Client: What are the two sequences?

Consultant: The target is a HicA family toxin from a type II toxin-antitoxin system of Enterobacteriaceae: MALNTLIQTQHLCCILNLLCYYNSIINEQEDSVKYSEFLRWLKSQGVTIENARGGGSHRKATINGRMSIFPFHGSKEIPEGTRKSIIKDLGL

The starting binder is a nanobody, numbered sequentially along its chain: DVQLQASGGGSVQAGGSLRLSCVASQNVNRFLYMGWYRQVPGSQRERVALIDIGGTRYAGSVEGRFTISRDNAKNSIYLQMNNLKPEDSAVYYCRALTAGSYWGQGTQVTVSS

Here is the predicted structure of the unmutated complex.
Amino acid sequence: MALNTLIQTQHLCCILNLLCYYNSIINEQEDSVKYSEFLRWLKSQGVTIENARGGGSHRKATINGRMSIFPFHGSKEIPEGTRKSIIKDLGL
Amino acid sequence: DVQLQASGGGSVQAGGSLRLSCVASQNVNRFLYMGWYRQVPGSQRERVALIDIGGTRYAGSVEGRFTISRDNAKNSIYLQMNNLKPEDSAVYYCRALTAGSYWGQGTQVTVSS
Repeated sequence: MALNTLIQTQHLCCILNLLCYYNSIINEQEDSVKYSEFLRWLKSQGVTIENARGGGSHRKATINGRMSIFPFHGSKEIPEGTRKSIIKDLGL
Repeated sequence: DVQLQASGGGSVQAGGSLRLSCVASQNVNRFLYMGWYRQVPGSQRERVALIDIGGTRYAGSVEGRFTISRDNAKNSIYLQMNNLKPEDSAVYYCRALTAGSYWGQGTQVTVSS
């Protein structure tokens, strides 16, 4: 594997392998979940969403006596770990 | 634990149709999204279609020919595949996402010219 292999190697086989690998990584990232999609899904599960504090970006989610507080970033990706933690907190 | 069972694959001639089914062990309305992916040996798994509460999305290569749908009463999603081409030959997998990602067993689709 040469340095800067994406540009320096012009062998058909090497180029095809790198492009295939690149496309695979890119496709995986297109499966990301947005905060807005996640929030809409939470509401569909019966979760109540409120502003956590005056003026802040944080939301307070509650269901069945359980609660989770998280920042809301609109159309940005919600990290998998954050999504898992919220779901666990809410017992979903 | 989520279990997904995909079925409906088979062999058809080019121009034909197939309908894939994926049955979940849980209510499908509890997932963030579900979708269909396909894989040809030696290649990476590629996204074909997604469905969530906000709608559907398709890979450009299948748009207009494939339709994903959901039946909450049967805990199932479907992929209607019309005007099939040899390039559509692959193992098709269903996927469900919530806290984690769950995959069904593959179902083979073979399209002969």

Client: Where does it sit?

Consultant: On a mostly helical site. The target's Phe38, Trp41 and Ile87 offer nonpolar surface, Glu30, Asp31 and Glu37 are acidic, and Arg40, Arg83 and Lys84 are basic. All three binder CDRs make contact, as do framework Tyr37 and Arg47. The structures, and each swap's effect on binding, are computed rather than measured. Every mutant is compared with the parent sequence, meaning the best design so far.

Client: Would swapping the binder's leucine 32 to isoleucine and threonine 98 to leucine disrupt binding?

Consultant: No, predicted binding improves. In CDR1, Ile32 keeps leucine's contacts with the target's Phe38, Trp41 and Arg83 and adds Val33. In CDR3, Leu98 retains the backbone hydrogen bond to the target's Arg83 and now rests against Trp41. Both plausibly bury more nonpolar surface, though neither can be credited alone. This mutant becomes the parent sequence.

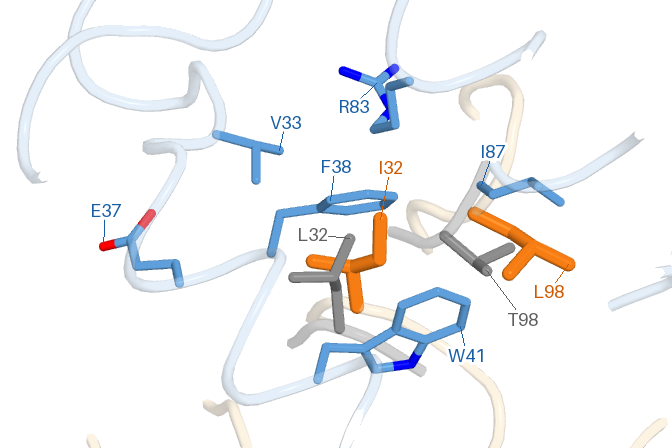
Leucine 32 to isoleucine and threonine 98 to leucine, with old side chains gray, new ones orange and target residues, including Val33, Trp41 and Arg83, blue. The close-ups each come from a single predicted structure, whose polar contacts are dashed; some don't hold up in repeat predictions, and the text doesn't count them.

Client: Is isoleucine 32 to valine favourable or unfavourable?

Consultant: Unfavourable, by prediction. One carbon shorter, valine still meets the target's Phe38 and Trp41 but loses Val33 and Arg83, so it probably underfills the space. The salt bridge from binder Arg95 to target Asp31 also goes.

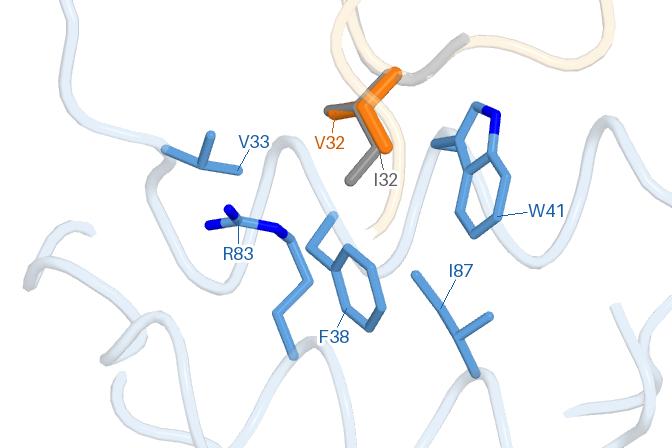
Isoleucine 32 to valine, with the target's Val33, Phe38, Trp41 and Arg83.

Client: Would phenylalanine 31 to serine with arginine 95 to histidine count as affinity maturation?

Consultant: No, predicted affinity erodes badly, and the binder cannot be placed reliably. In the parent sequence, Phe31 makes a backbone hydrogen bond to the target's Trp41, and Arg95 in CDR3 pairs with the target's Asp31. Histidine, shorter and mostly uncharged, seems a poor substitute, but the serine may contribute too.

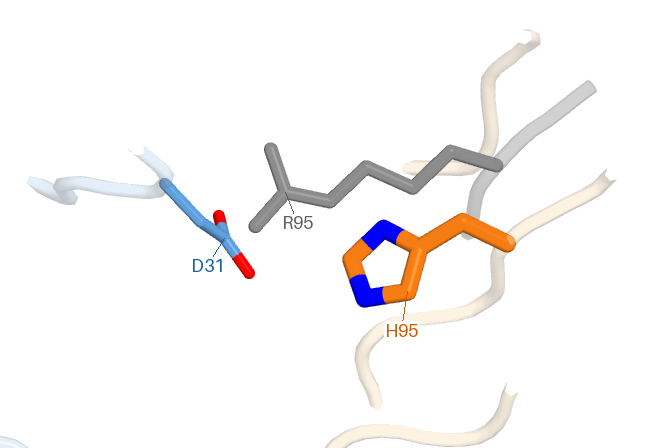
Arginine 95 to histidine, with the target's Asp31.

Client: Would you expect arginine 30 to lysine and leucine 98 to asparagine to loosen the hold?

Consultant: Yes, the modelled hold loosens greatly. Arg30 in CDR1 makes a backbone hydrogen bond to the target's Trp41, whereas lysine only grazes Trp41 and Gln45. Polar Asn98 keeps the backbone bond to the target's Arg83 but gives up leucine's contact with Trp41. Both swaps retreat from that tryptophan, which may explain the drop.

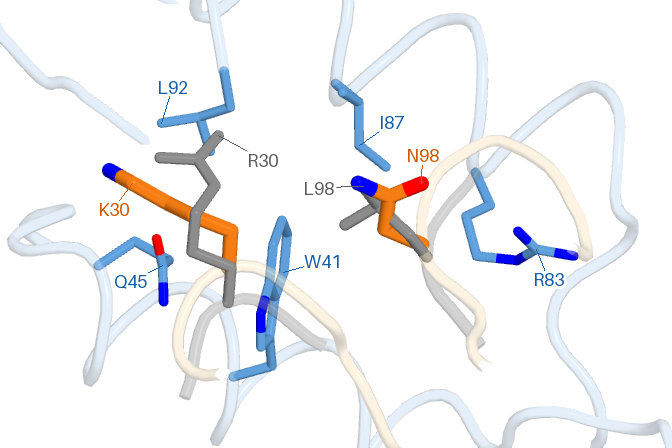
Arginine 30 to lysine and leucine 98 to asparagine, with the target's Trp41, Gln45 and Arg83.

Client: Would glycine 54 to tryptophan and leucine 97 to alanine disrupt binding?

Consultant: Yes, predicted binding is severely disrupted. In CDR2, Gly54 hardly reaches the target's Arg40, while tryptophan lies against Arg40 and Trp41. In CDR3, however, alanine loses leucine's contact with the target's Arg83. The binder's Phe31, Ile32 and Ile53 also lose their links to Trp41, Arg83 and Arg40, respectively.

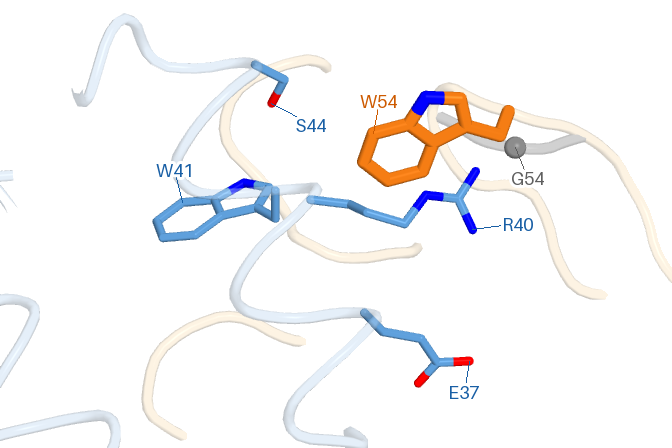
Glycine 54 to tryptophan near the target's Arg40 and Trp41, with the old binder laid onto the new pose.

Client: Does tyrosine 33 to leucine help or hurt?

Consultant: Neither; it looks neutral in the predictions, so the parent sequence stays. This CDR1 tyrosine leans on the target's Asp31 and hydrogen-bonds to its backbone, while leucine merely brushes the target's Val33. Binder Ile53 also leaves target Ser44, and binder Ala99 leaves target Ile87. The contacts do not explain why these losses cost so little.

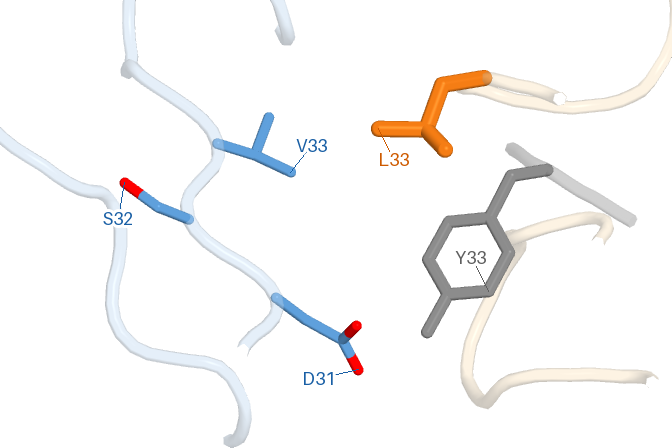
Tyrosine 33 to leucine, with the target's Asp31, Ser32 and Val33.

Client: Would arginine 95 to lysine with leucine 97 to glutamine mature affinity?

Consultant: No, computed affinity falls. Lysine preserves the salt bridge to the target's Asp31, but glutamine contacts the target's Val33 instead of Arg83. Binder Ile32 also loses Arg83, and binder Ala99 loses Ile87. Weaker packing around Arg83 is a plausible cause, though the swaps are not separated.

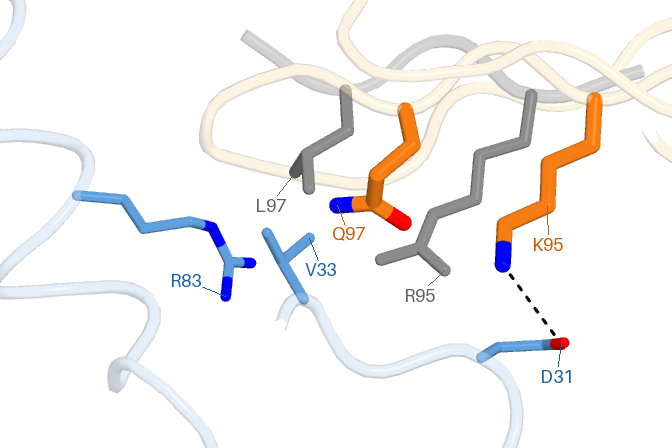
Arginine 95 to lysine and leucine 97 to glutamine, with the target's Asp31, Val33 and Arg83.

Client: Would arginine 30 to asparagine and glycine 54 to phenylalanine loosen the hold?

Consultant: Yes, it is expected to loosen. Asn30 keeps the backbone bond to the target's Trp41, and Phe54 presses against the target's Glu37 and Arg40. But the pose shifts, and binder Arg47 loses a salt bridge to target Asp31. Making room for the ring may displace the binder.

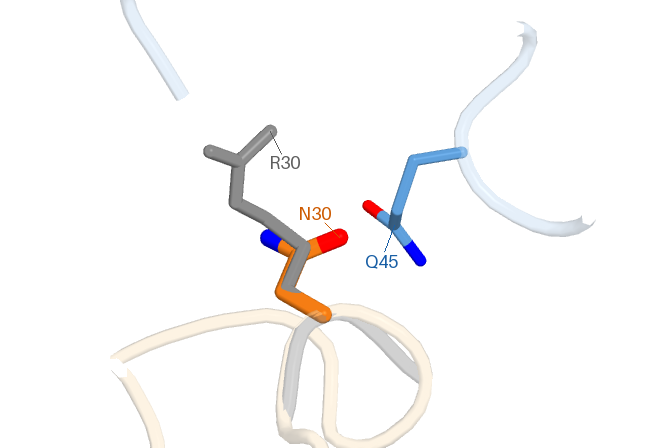
Arginine 30 to asparagine near the target's Gln45, with the old binder laid onto the new pose.

Client: Would isoleucine 32 to phenylalanine disrupt binding?

Consultant: Yes, severely in the model, which finds no dependable pose. Isoleucine nestles among the target's Val33, Phe38, Trp41 and Arg83. A rigid ring is probably too large for that space, just as valine seems too small.

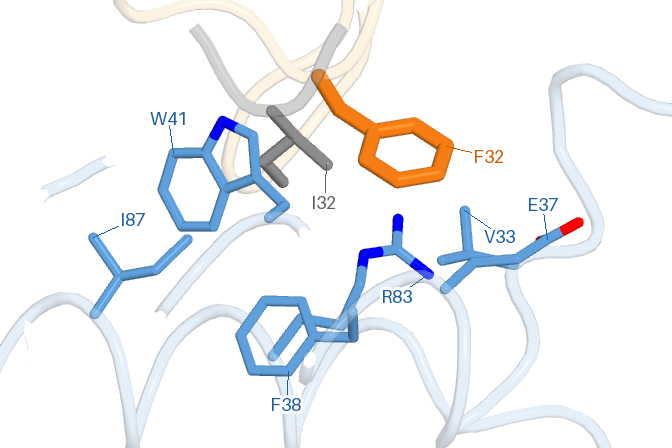
Isoleucine 32 to phenylalanine, with the target's Val33, Phe38, Trp41 and Arg83.

Client: Is leucine 97 to phenylalanine with leucine 98 to proline favourable or unfavourable?

Consultant: Strongly unfavourable in the prediction, with no trustworthy placement. Both leucines normally engage the target's Arg83, and Leu98 also covers Trp41. Phenylalanine may crowd the site, while proline restricts the backbone and could distort the loop.

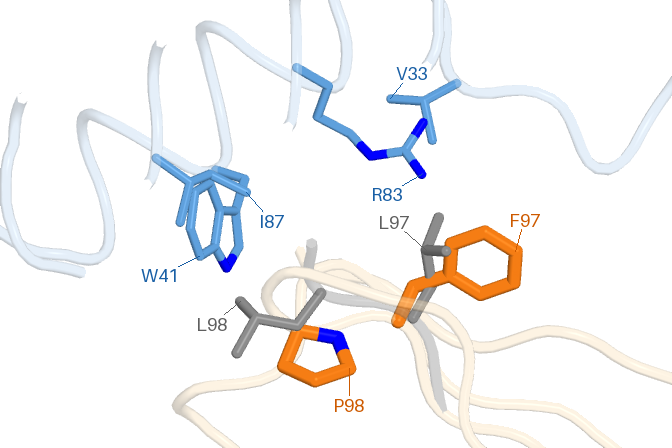
Leucine 97 to phenylalanine and leucine 98 to proline near the target's Trp41 and Arg83, with the mutant laid onto the earlier design's pose.

Client: Are leucine 98 to glutamate and alanine 99 to tryptophan an affinity-maturing pair?

Consultant: No, predicted affinity drops sharply and the pose becomes uncertain. Glutamate puts a charge where leucine meets the target's Trp41. Tryptophan adds bulk where little Ala99 tucks against the target's Ile87 and bonds to Arg83 through the backbone. Either could be responsible.

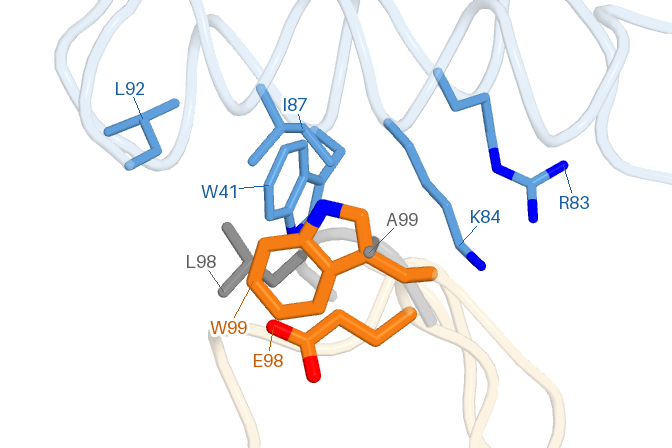
Leucine 98 to glutamate and alanine 99 to tryptophan, with the target's Trp41, Arg83 and Ile87.

Client: Would you expect glycine 100 to asparagine to loosen the hold?

Consultant: No, the modelled hold tightens. This CDR3 glycine scarcely meets the target's Lys84, whereas asparagine hydrogen-bonds to it. An amide is a good partner for lysine, so that bond likely explains the gain. Asn100 joins the parent sequence.

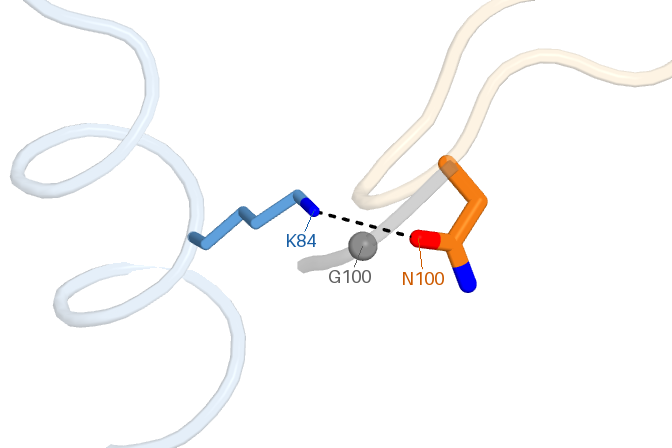
Glycine 100 to asparagine, with the target's Lys84.

Client: Would isoleucine 32 to glycine and isoleucine 53 to aspartate disrupt binding?

Consultant: Yes, predicted binding suffers heavily, and no convincing pose emerges. Glycine removes the side chain lying against the target's Phe38 and Trp41. Aspartate replaces the nonpolar CDR2 residue that rests on the target's Arg40 and Ser44. Given the valine result, I suspect the glycine, but the aspartate is not cleared.

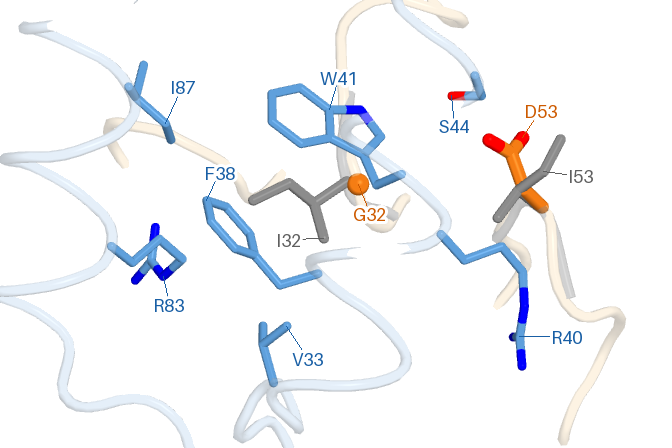
Isoleucine 32 to glycine and isoleucine 53 to aspartate near the target's Phe38, Arg40, Trp41 and Ser44, with the mutant laid onto the earlier design's pose.

Client: Is leucine 97 to glycine favourable or unfavourable?

Consultant: Computed to be very unfavourable. Leucine lies along the target's Arg83, while glycine makes no lasting contact. The pose moves, and binder Tyr33 loses its bond to the backbone of target Asp31. Lost packing and a more flexible loop could both matter.

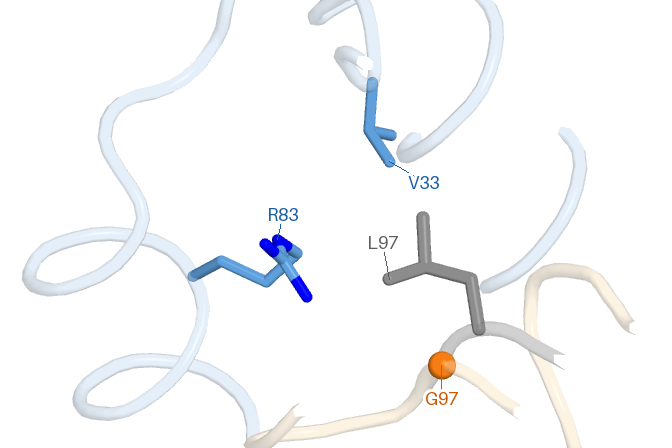
Leucine 97 to glycine, with the target's Val33 and Arg83.

Client: Would tyrosine 33 to phenylalanine with glycine 54 to aspartate mature affinity?

Consultant: Yes, predicted affinity rises. Lacking the hydroxyl, Phe33 gives up the hydrogen bond and only skims the target's Asp31 and Val33. Asp54 settles against the target's Arg40 and forms a salt bridge, although binder Arg57 loses one with target Glu37. The new charge pair is a plausible source of the gain, but it is not tested alone. Both swaps enter the parent sequence.

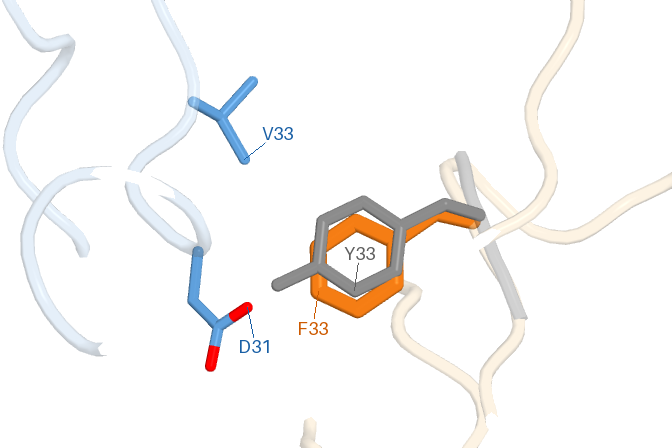
Tyrosine 33 to phenylalanine near the target's Asp31 and Val33, with the old binder laid onto the new pose.

Client: Would aspartate 52 to serine loosen the hold?

Consultant: No, the predicted hold is about the same. Asp52 in CDR2 has no stable target contact in the parent sequence. Serine hydrogen-bonds to the target's Glu37, which binder Asp54 now touches too. These additions bring no clear benefit, and the swap is not kept.

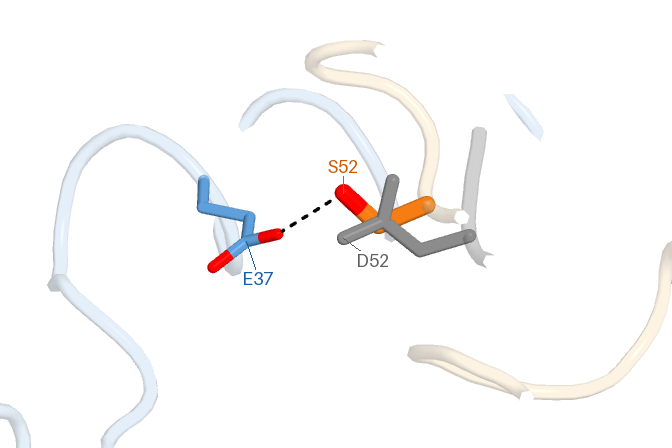
Aspartate 52 to serine, with the target's Glu37.

Client: Would leucine 97 to serine disrupt binding?

Consultant: Yes, modelled binding is greatly weakened. Small, polar serine makes only glancing contact with the target's Arg83, and binder Ala99 loses its backbone bond to that arginine. As glycine also suggests, leucine's nonpolar bulk seems to seat the loop.

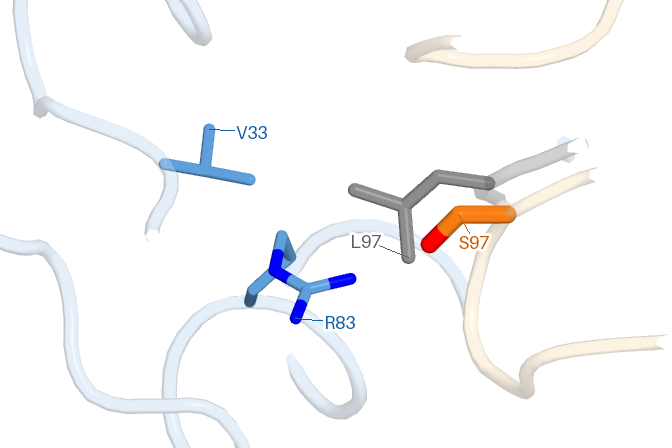
Leucine 97 to serine, with the target's Val33 and Arg83.

Client: Which design is best overall?

Consultant: The one carrying Ile32, Phe33, Asp54, Leu98 and Asn100. It is predicted to bind far better than the start, with a confidently modelled interface: DVQLQASGGGSVQAGGSLRLSCVASQNVNRFIFMGWYRQVPGSQRERVALIDIDGTRYAGSVEGRFTISRDNAKNSIYLQMNNLKPEDSAVYYCRALLANSYWGQGTQVTVSS

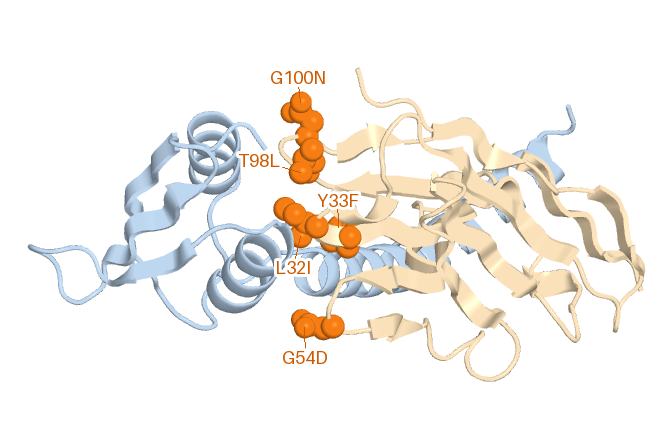
The final complex, with the target pale blue, the binder pale orange and side chains that differ from the start as orange spheres.

Client: So what does this target want from a binder?

Consultant: The predictions favour well-fitted aliphatic side chains around the target's Phe38, Trp41 and Arg83: isoleucine at binder position 32 and leucines at 97 and 98. Binder residues 29 to 31 add backbone bonds to the target's Gln45 and Trp41, as 98 and a small 99 do to Arg83.

Around that core, they favour complementary polar partners: binder Arg47 and Arg95 for target Glu30 and Asp31, binder Asp54 for target Arg40, and binder Asn100 for target Lys84. Binder positions 33 and 52 look more forgiving.

The clearest things to avoid are a smaller or aromatic residue at 32 and glycine or serine at 97. Rings at 54, polar residues or proline at 98, and bulk at 99 also look risky, though that evidence comes only from paired swaps.